A glutamine on a helix of the target, a DUF4065 domain-containing protein from Synechococcus, was the landmark of this binding site. Its side chain offered both a flat surface and hydrogen-bonding groups, and the starting nanobody's CDR2 loop gathered around it. The effects described here, structures and rankings alike, came from a structure prediction model and may not hold for real binding.

Target sequence: MSLMESSAMAVPVLRAGKHLAKMSGWTYSNLEMQKILYISHMVYLGQLHEPLLEGNFEAWDYGPVHPELYHHLSSYGAKSIPESAFENIKDLNKITHSKEMAVLKGVARNFHHPSGPTLIGITHQAKGAWRKRYKPETRGIIISNSDVFEEYEKRYTDQQQQTVRQ

Starting nanobody sequence: EVQLVESGGGLVQPGGSLRLSCAASDYKVSDYDMGWYRQAPGKGREFVAAIFFTGFTIYADSVKGRFTISRDNSKNTVYLQMNSLRAEDTAVYYCAAGNILLGGGPYWGQGTQVTVSS

With each chain numbered sequentially, that glutamine was Gln47, and the binder's Phe52, Thr54 and Phe56 all lay against it. CDR3 reached the target's Ile39, Asn110 and the helix bearing Tyr156, while Asp31 in CDR1 formed a salt bridge with the target's Arg109. Each candidate was built on the current lead, initially this design, and compared with it.

Phe56Thr in CDR2 and Leu101Ile in CDR3 together ranked higher than the starting design and became the current lead. Phe56 had spread across the target's Gln47, Leu48, Lys99 and Val103. The smaller threonine kept only Gln47, but added a hydrogen bond to its backbone. Ile101 retained the target's Ile39 and Asn110 and exchanged Ile122 for Val107 and Phe111, nonpolar neighbours suited to a branched hydrocarbon. Either replacement could have supplied the gain.

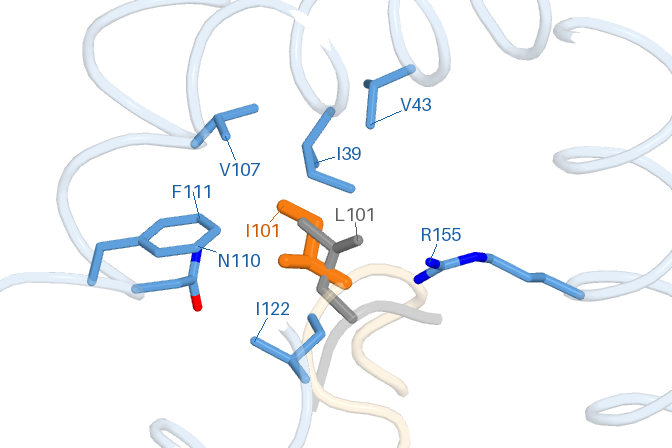
Leu101Ile, with the old side chain in gray, the new one in orange and target residues including Ile39, Val107, Asn110 and Phe111 in blue. Only one of the repeated predictions is pictured each time, with dashes for its possible hydrogen bonds; the description keeps to bonds found in a majority of the models.

The next candidate, Ile58Arg in CDR2 with Gly103Val in CDR3, scored above the current lead, and both replacements were carried forward. Ile58 had simply rested against the target's Tyr156. Arginine kept that contact while its charged tip formed a salt bridge with Glu153 and a hydrogen bond to the Gly46 backbone. Val103 only grazed the target's Gln159, where glycine had made no lasting contact. The binder also moved, bringing framework residues Arg45 and Phe47 against the target's Val164 and Gln160. Arginine seemed the likelier contributor, though the pair could not establish that.

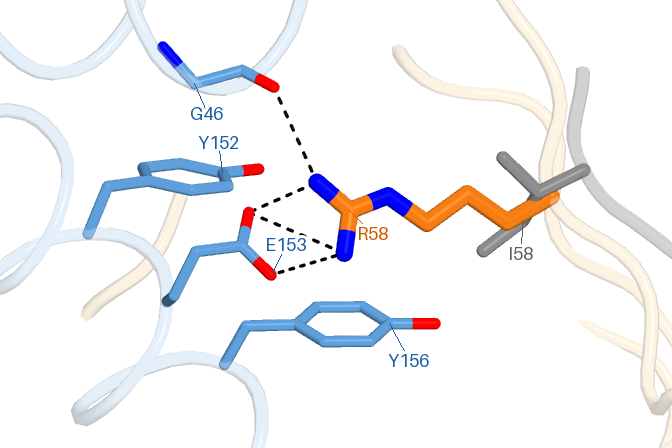
Ile58Arg beside the target's Gly46, Tyr152, Glu153 and Tyr156.

Combining Phe52Leu and Thr54Tyr in CDR2 gave a design that ranked far lower. Leucine still reached the target's Gln47 and Tyr156, as the phenyl ring had. Tyr54 touched Leu48 and Lys99, but its hydrogen bond to Gln47 now came from the binder's backbone. The nanobody shifted and Arg58 lost its bond to the target's Gly46, so the altered shapes may have unseated the loop.

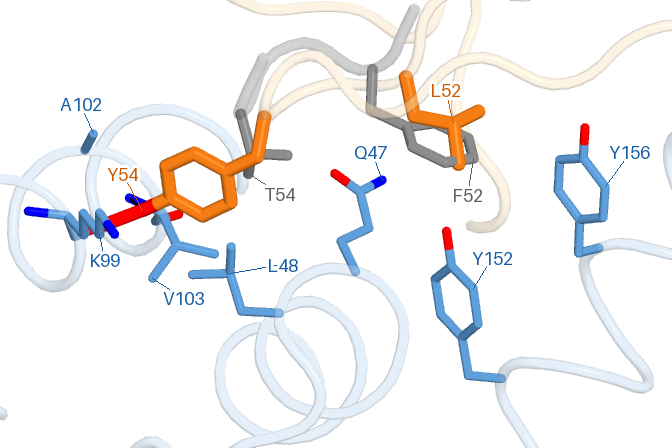
Phe52Leu and Thr54Tyr with the target's Gln47, Leu48, Lys99 and Tyr156.

Thr54Ser, paired with Gly104Asp in CDR3, scored far below the current lead. Serine preserved the hydrogen bond to the target's Gln47 but, lacking threonine's methyl group, gave up the packing against Gln47 and Leu48. Asp104 only brushed Gln159, much as glycine had, and found no partner for its charge. The binder settled differently, losing the framework contacts with the target's Gln160 and Val164.

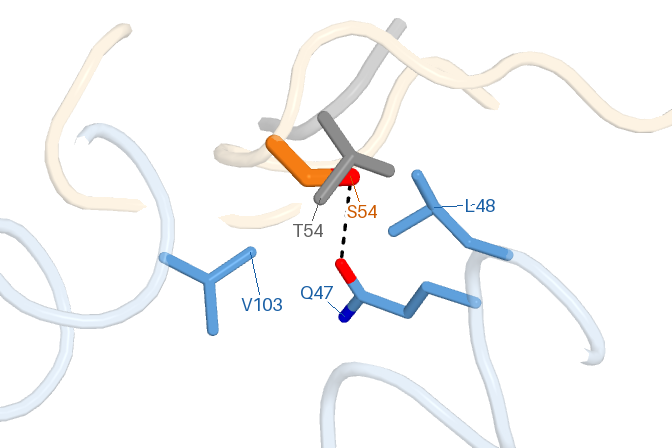
Thr54Ser near the target's Gln47, Leu48 and Val103.

Arg58Lys alone ranked far lower. Lysine kept the positive charge and still lay against the target's Tyr156, but both the Glu153 salt bridge and the Gly46 hydrogen bond disappeared. Charge was apparently not enough: arginine's longer reach and broad guanidinium group probably let it serve both partners at once.

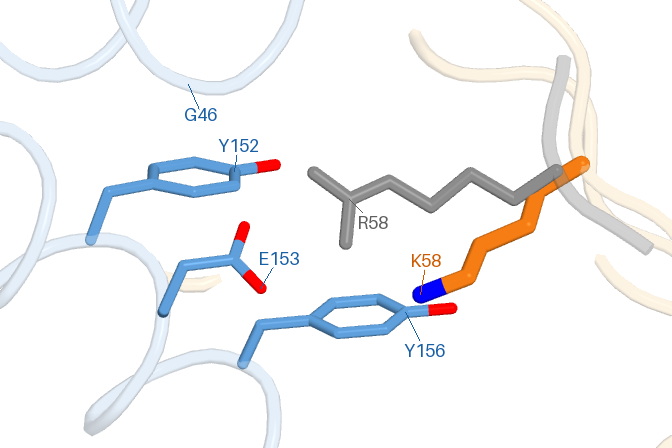
Arg58Lys with the target's Gly46, Tyr152, Glu153 and Tyr156.

With Gly105Leu in CDR3, the candidate scored above the current lead and took its place. Glycine had skimmed the target's Gln159 and Thr163, whereas leucine made no persistent contact, so its own packing against the target could not explain the gain. Elsewhere, the binder's Arg45 gained a hydrogen bond to the Thr163 backbone and Ile100 met Tyr156, though some contacts with Gln47 and Val43 were lost. Leucine may have acted indirectly, by restricting the loop's shape.

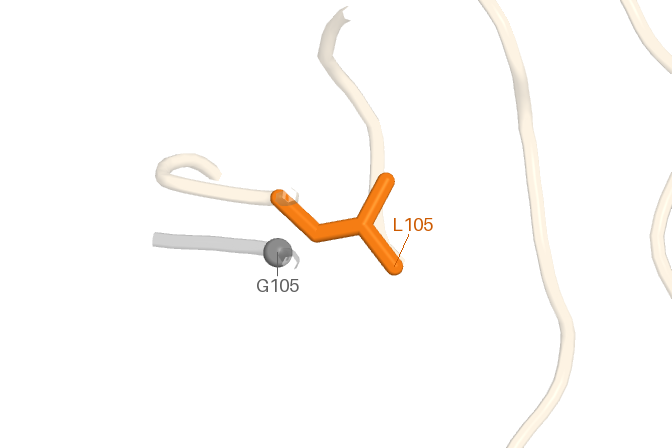
Gly105Leu, with no target residue near enough to be drawn.

Phe53Tyr in CDR2 and Gly104Asn together ranked lower. Phe53 had lain over the target's Val43, Val103 and Gly106. Tyrosine gained a hydrogen bond to the Val103 backbone but left Val43, and Asn104 bonded to Gln159 and Thr163. Meanwhile the binder's Ile101 and Leu102 lost the target's Val43 and Ile39, respectively. The new polar bonds may not have repaid the lost nonpolar packing.

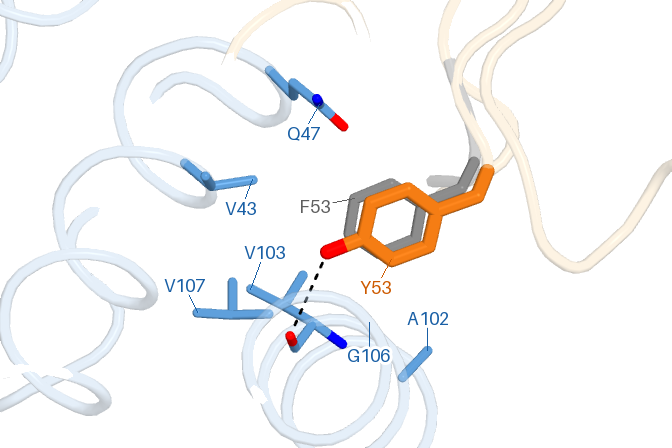
Phe53Tyr among the target's Val43, Val103, Gly106 and Val107.

A candidate carrying Phe52Tyr and Arg58Trp scored far below the current lead. The model could not place it reliably, so its contacts were unknown. Tryptophan could not have reproduced arginine's salt bridge to the target's Glu153, and tyrosine added a hydroxyl to a ring that had sat against Gln47 and Tyr156. Either might have been responsible.

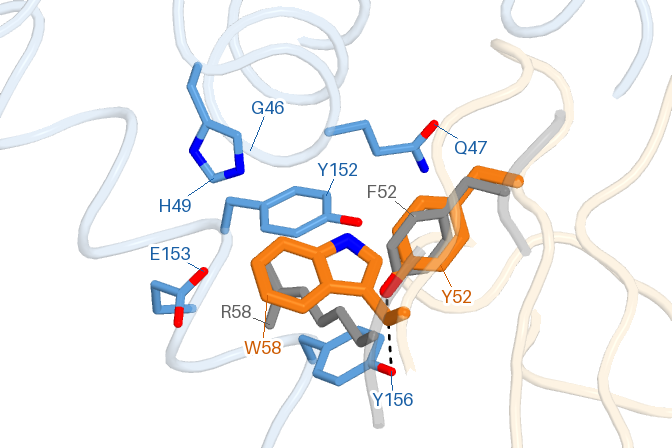
Phe52Tyr and Arg58Trp with the target's Gly46, Gln47, Glu153 and Tyr156.

Replacing both CDR2 phenylalanines, as Phe52Arg and Phe53Met, also ranked far lower. Arg52 left the target's Gln47 and Tyr156 for a salt bridge with Glu153, and Met53 moved from the Val43 and Val103 patch to Gln47 and Leu48. The binder was repositioned, and its Asp31 lost packing and a backbone bond with the target's Arg109. Flexible chains seemed poor substitutes for the two rigid rings.

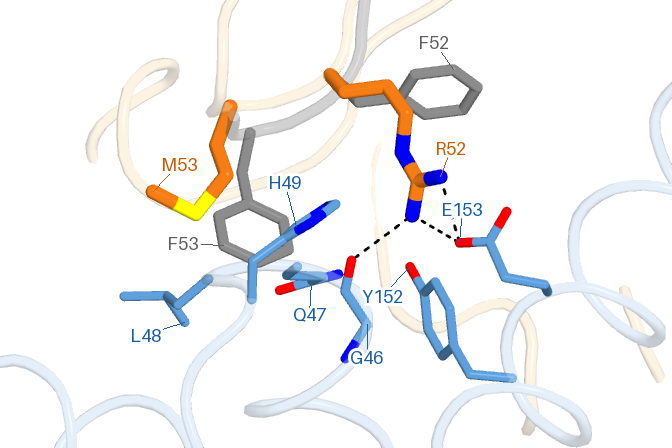
Phe52Arg and Phe53Met near the target's Gln47, Leu48 and Glu153, with the old binder laid onto the new pose.

Phe52Ile with Asn99Lys in CDR3 scored far below the current lead, and no dependable binding arrangement emerged. The replacements removed the ring against the target's Gln47 and Tyr156 and put a long, charged chain where asparagine had touched Asn110. Every candidate that altered Phe52 fared much worse, which suggested that this ring mattered, although each carried a second change.

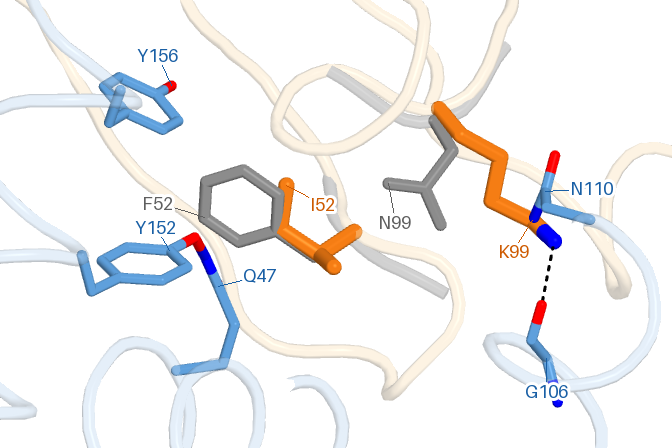
Phe52Ile and Asn99Lys with the target's Gln47, Asn110 and Tyr156.

On its own, Arg58Ala ranked lower. Alanine could reach neither Gly46 nor Glu153 on the target and scarcely met Tyr156, supporting the value of arginine's polar contacts. The drop was smaller than with lysine, which the contacts did not readily explain.

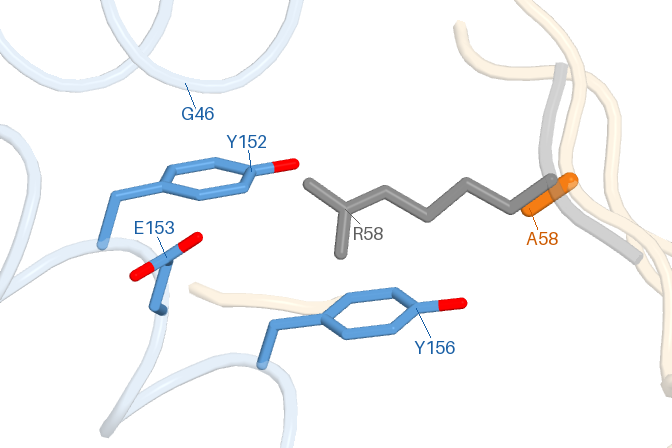
Arg58Ala beside the target's Gly46, Glu153 and Tyr156.

Ile100Leu in CDR3 scored about level with the current lead and was not kept. Leucine held the contact with the target's Tyr156 and extended to Gln159 and Gln160. Both isomers offered a nonpolar surface to the tyrosine ring, and touching the polar glutamines apparently added little.

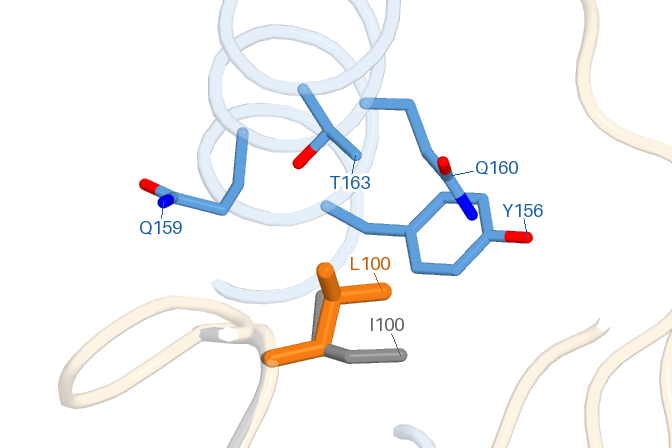
Ile100Leu with the target's Tyr156, Gln159, Gln160 and Thr163.

The single replacement Gly104Leu ranked far lower. Glycine had only just reached the target's Gln159, and leucine found no stable partner. The losses lay elsewhere: the binder's Tyr37 lost packing against Gln160, and Arg45 and Arg58 lost their bonds to the Thr163 and Gly46 backbones. The loop may have needed glycine's small size or backbone freedom, a reading consistent with the aspartate and asparagine candidates.

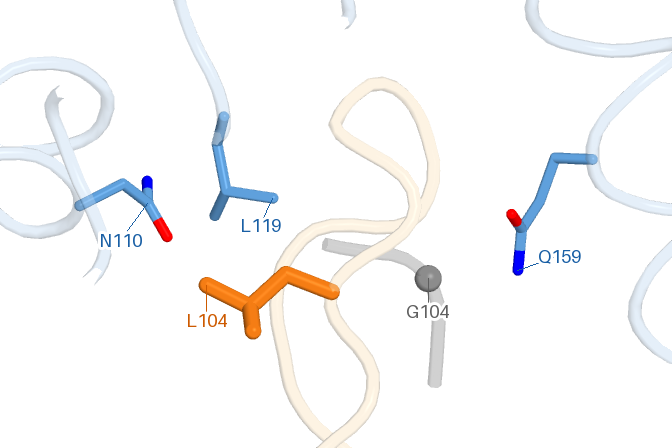
Gly104Leu near the target's Asn110, Leu119 and Gln159.

Asp31Arg in CDR1 left the ranking essentially unchanged, and the current lead stood. Aspartate had formed a salt bridge and a backbone hydrogen bond with the target's Arg109. Arginine still lay against that residue, but with two positive charges close together. The tolerated reversal suggested that the bridge contributed little, perhaps because water could screen the charges.

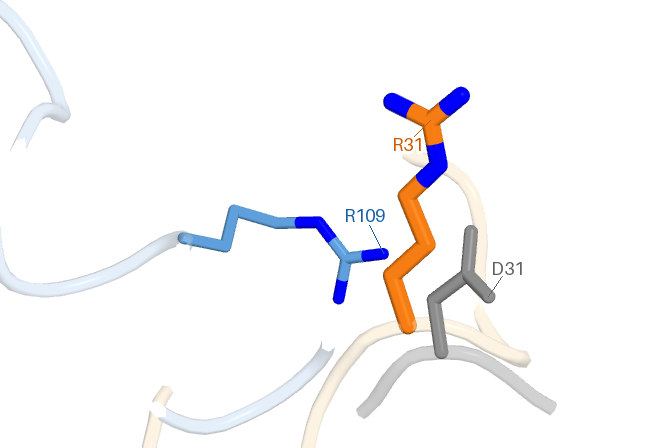
Asp31Arg beside the target's Arg109.

Asp33Lys in CDR1 together with Ile100Lys scored far below the current lead. Its position on the target was too uncertain to interpret. Asp33 had made only glancing contact with the target's Gln47, while Ile100 had leaned on Tyr156. Burying either new positive charge could have been costly.

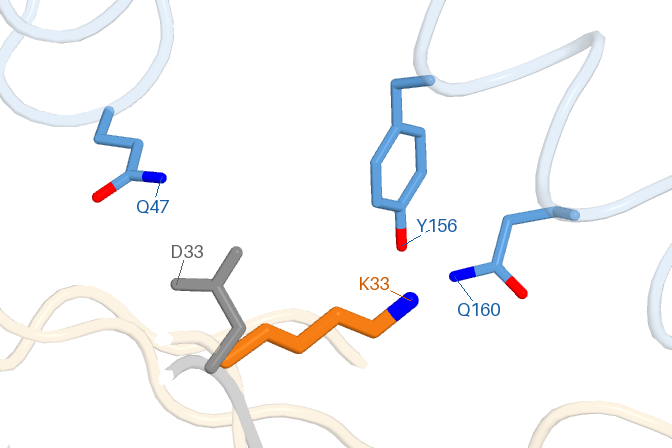
Asp33Lys near the target's Gln47, Tyr156 and Gln160, with the variant laid onto the earlier design's pose.

Thr54Leu and Ile100Phe ranked roughly even with the current lead and were not adopted. Leucine lacked threonine's hydroxyl, but its backbone bonded to the target's Gln47 and Lys99, and its side chain added Tyr44 and Val103 to the contacts with Gln47 and Leu48. Phe100 met Tyr156 as isoleucine had. Both positions seemed to accept larger nonpolar groups, though opposing effects could have cancelled.

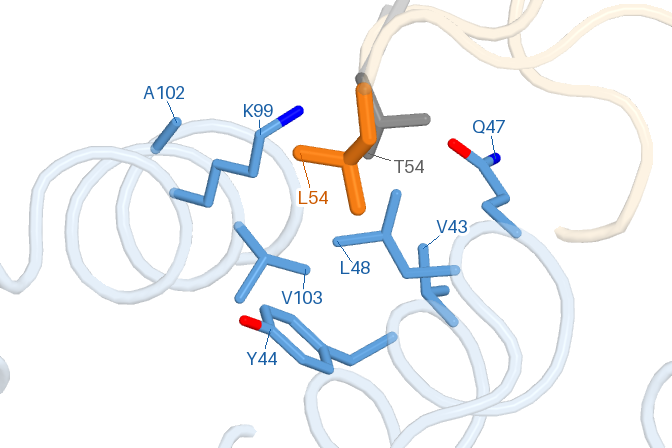
Thr54Leu among the target's Tyr44, Gln47, Leu48, Lys99 and Val103.

Leu105Asp scored below the current lead. Aspartate came marginally within reach of the target's Gln162 and Gln166, where leucine had held no contact. The binder's Ile100 gained Tyr152 and Arg155, but Arg45 lost its bond to the Thr163 backbone and Phe47 left Gln160. That Arg45 bond had arrived with leucine, again suggesting that position 105 influenced how the framework sat.

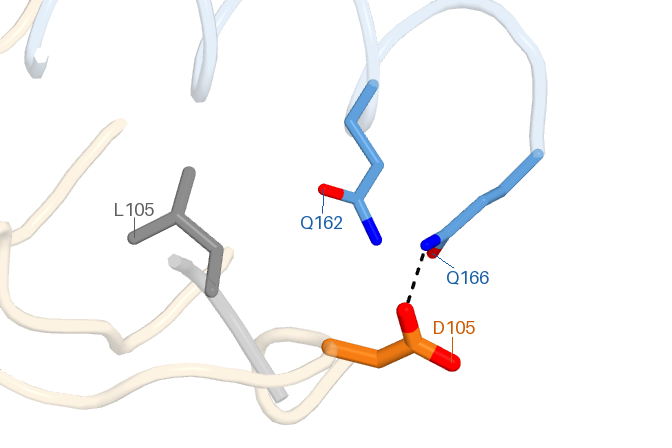
Leu105Asp near the target's Gln162 and Gln166, with the old binder laid onto the new pose.

The pairing of Thr54His with Leu102Phe in CDR3 ranked lower. Histidine kept a hydrogen bond to the target's Gln47 and added Val103, while Phe102 retained Ile39 and Asn110 but exchanged Phe111 for Val107. The binder's Thr56 lost its bond to the Gln47 backbone, and Ile101 left Tyr156. One or both rings may have displaced their neighbours.

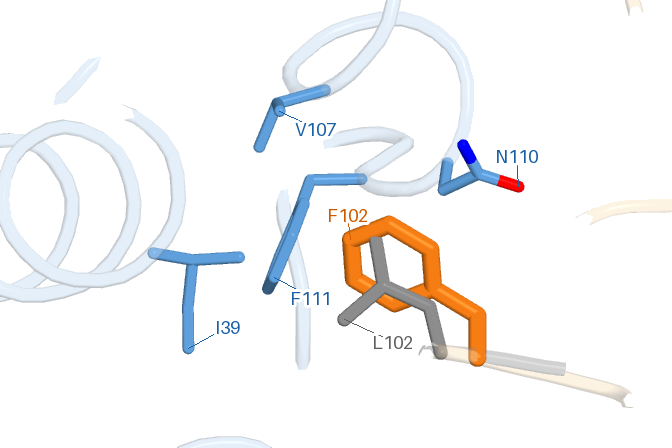
Leu102Phe with the target's Ile39, Val107, Asn110 and Phe111.

The best design overall carried Phe56Thr, Ile58Arg, Leu101Ile, Gly103Val and Gly105Leu. It ranked far higher than the starting nanobody, and its interface was predicted with confidence.

Final sequence: EVQLVESGGGLVQPGGSLRLSCAASDYKVSDYDMGWYRQAPGKGREFVAAIFFTGTTRYADSVKGRFTISRDNSKNTVYLQMNSLRAEDTAVYYCAAGNIILVGLPYWGQGTQVTVSS

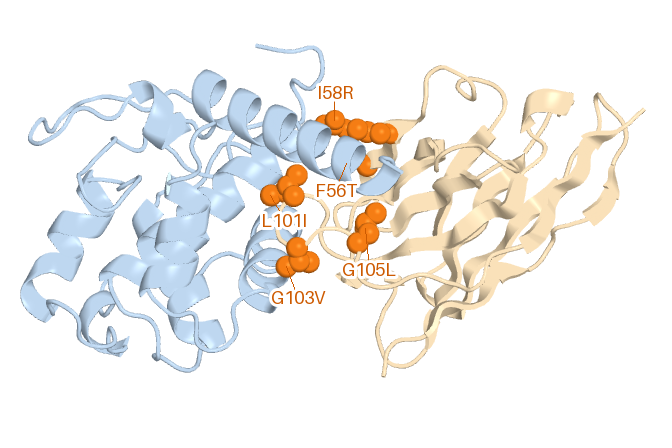
The whole final complex, with the target in pale blue, the binder in pale orange and the side chains that differ from the start as orange spheres.

For this target, the predictions favored a CDR2 that combined nonpolar packing with well-placed hydrogen bonds. The clearest preference was arginine at binder position 58, spanning the target's Gly46, Glu153 and Tyr156. Phe52 against Gln47 and Tyr156, and Phe53 over Val43, Val103 and Gly106, appeared worth keeping, though neither was tested alone. Threonines at binder positions 54 and 56 bonded to Gln47, with leucine a possible alternative at 54.

In CDR3, the predictions favored nonpolar side chains at 100 to 102, covering the target's Ile39, Val43, Phe111, Tyr152 and Tyr156, with some latitude at 100. Glycine at 104 and leucine at 105 seemed to help indirectly, leaving the binder's Tyr37, Arg45, Phe47 and Trp108 seated along the target's Gln160, Thr163 and Val164. The charge at binder position 31 mattered little. The changes to avoid were replacing Arg58, even with lysine, adding a side chain at 104, placing aspartate at 105 and, less certainly, putting positive charges at 33, 52, 99 or 100. Extra contacts were not favored when they came at the expense of those already holding the nanobody in place.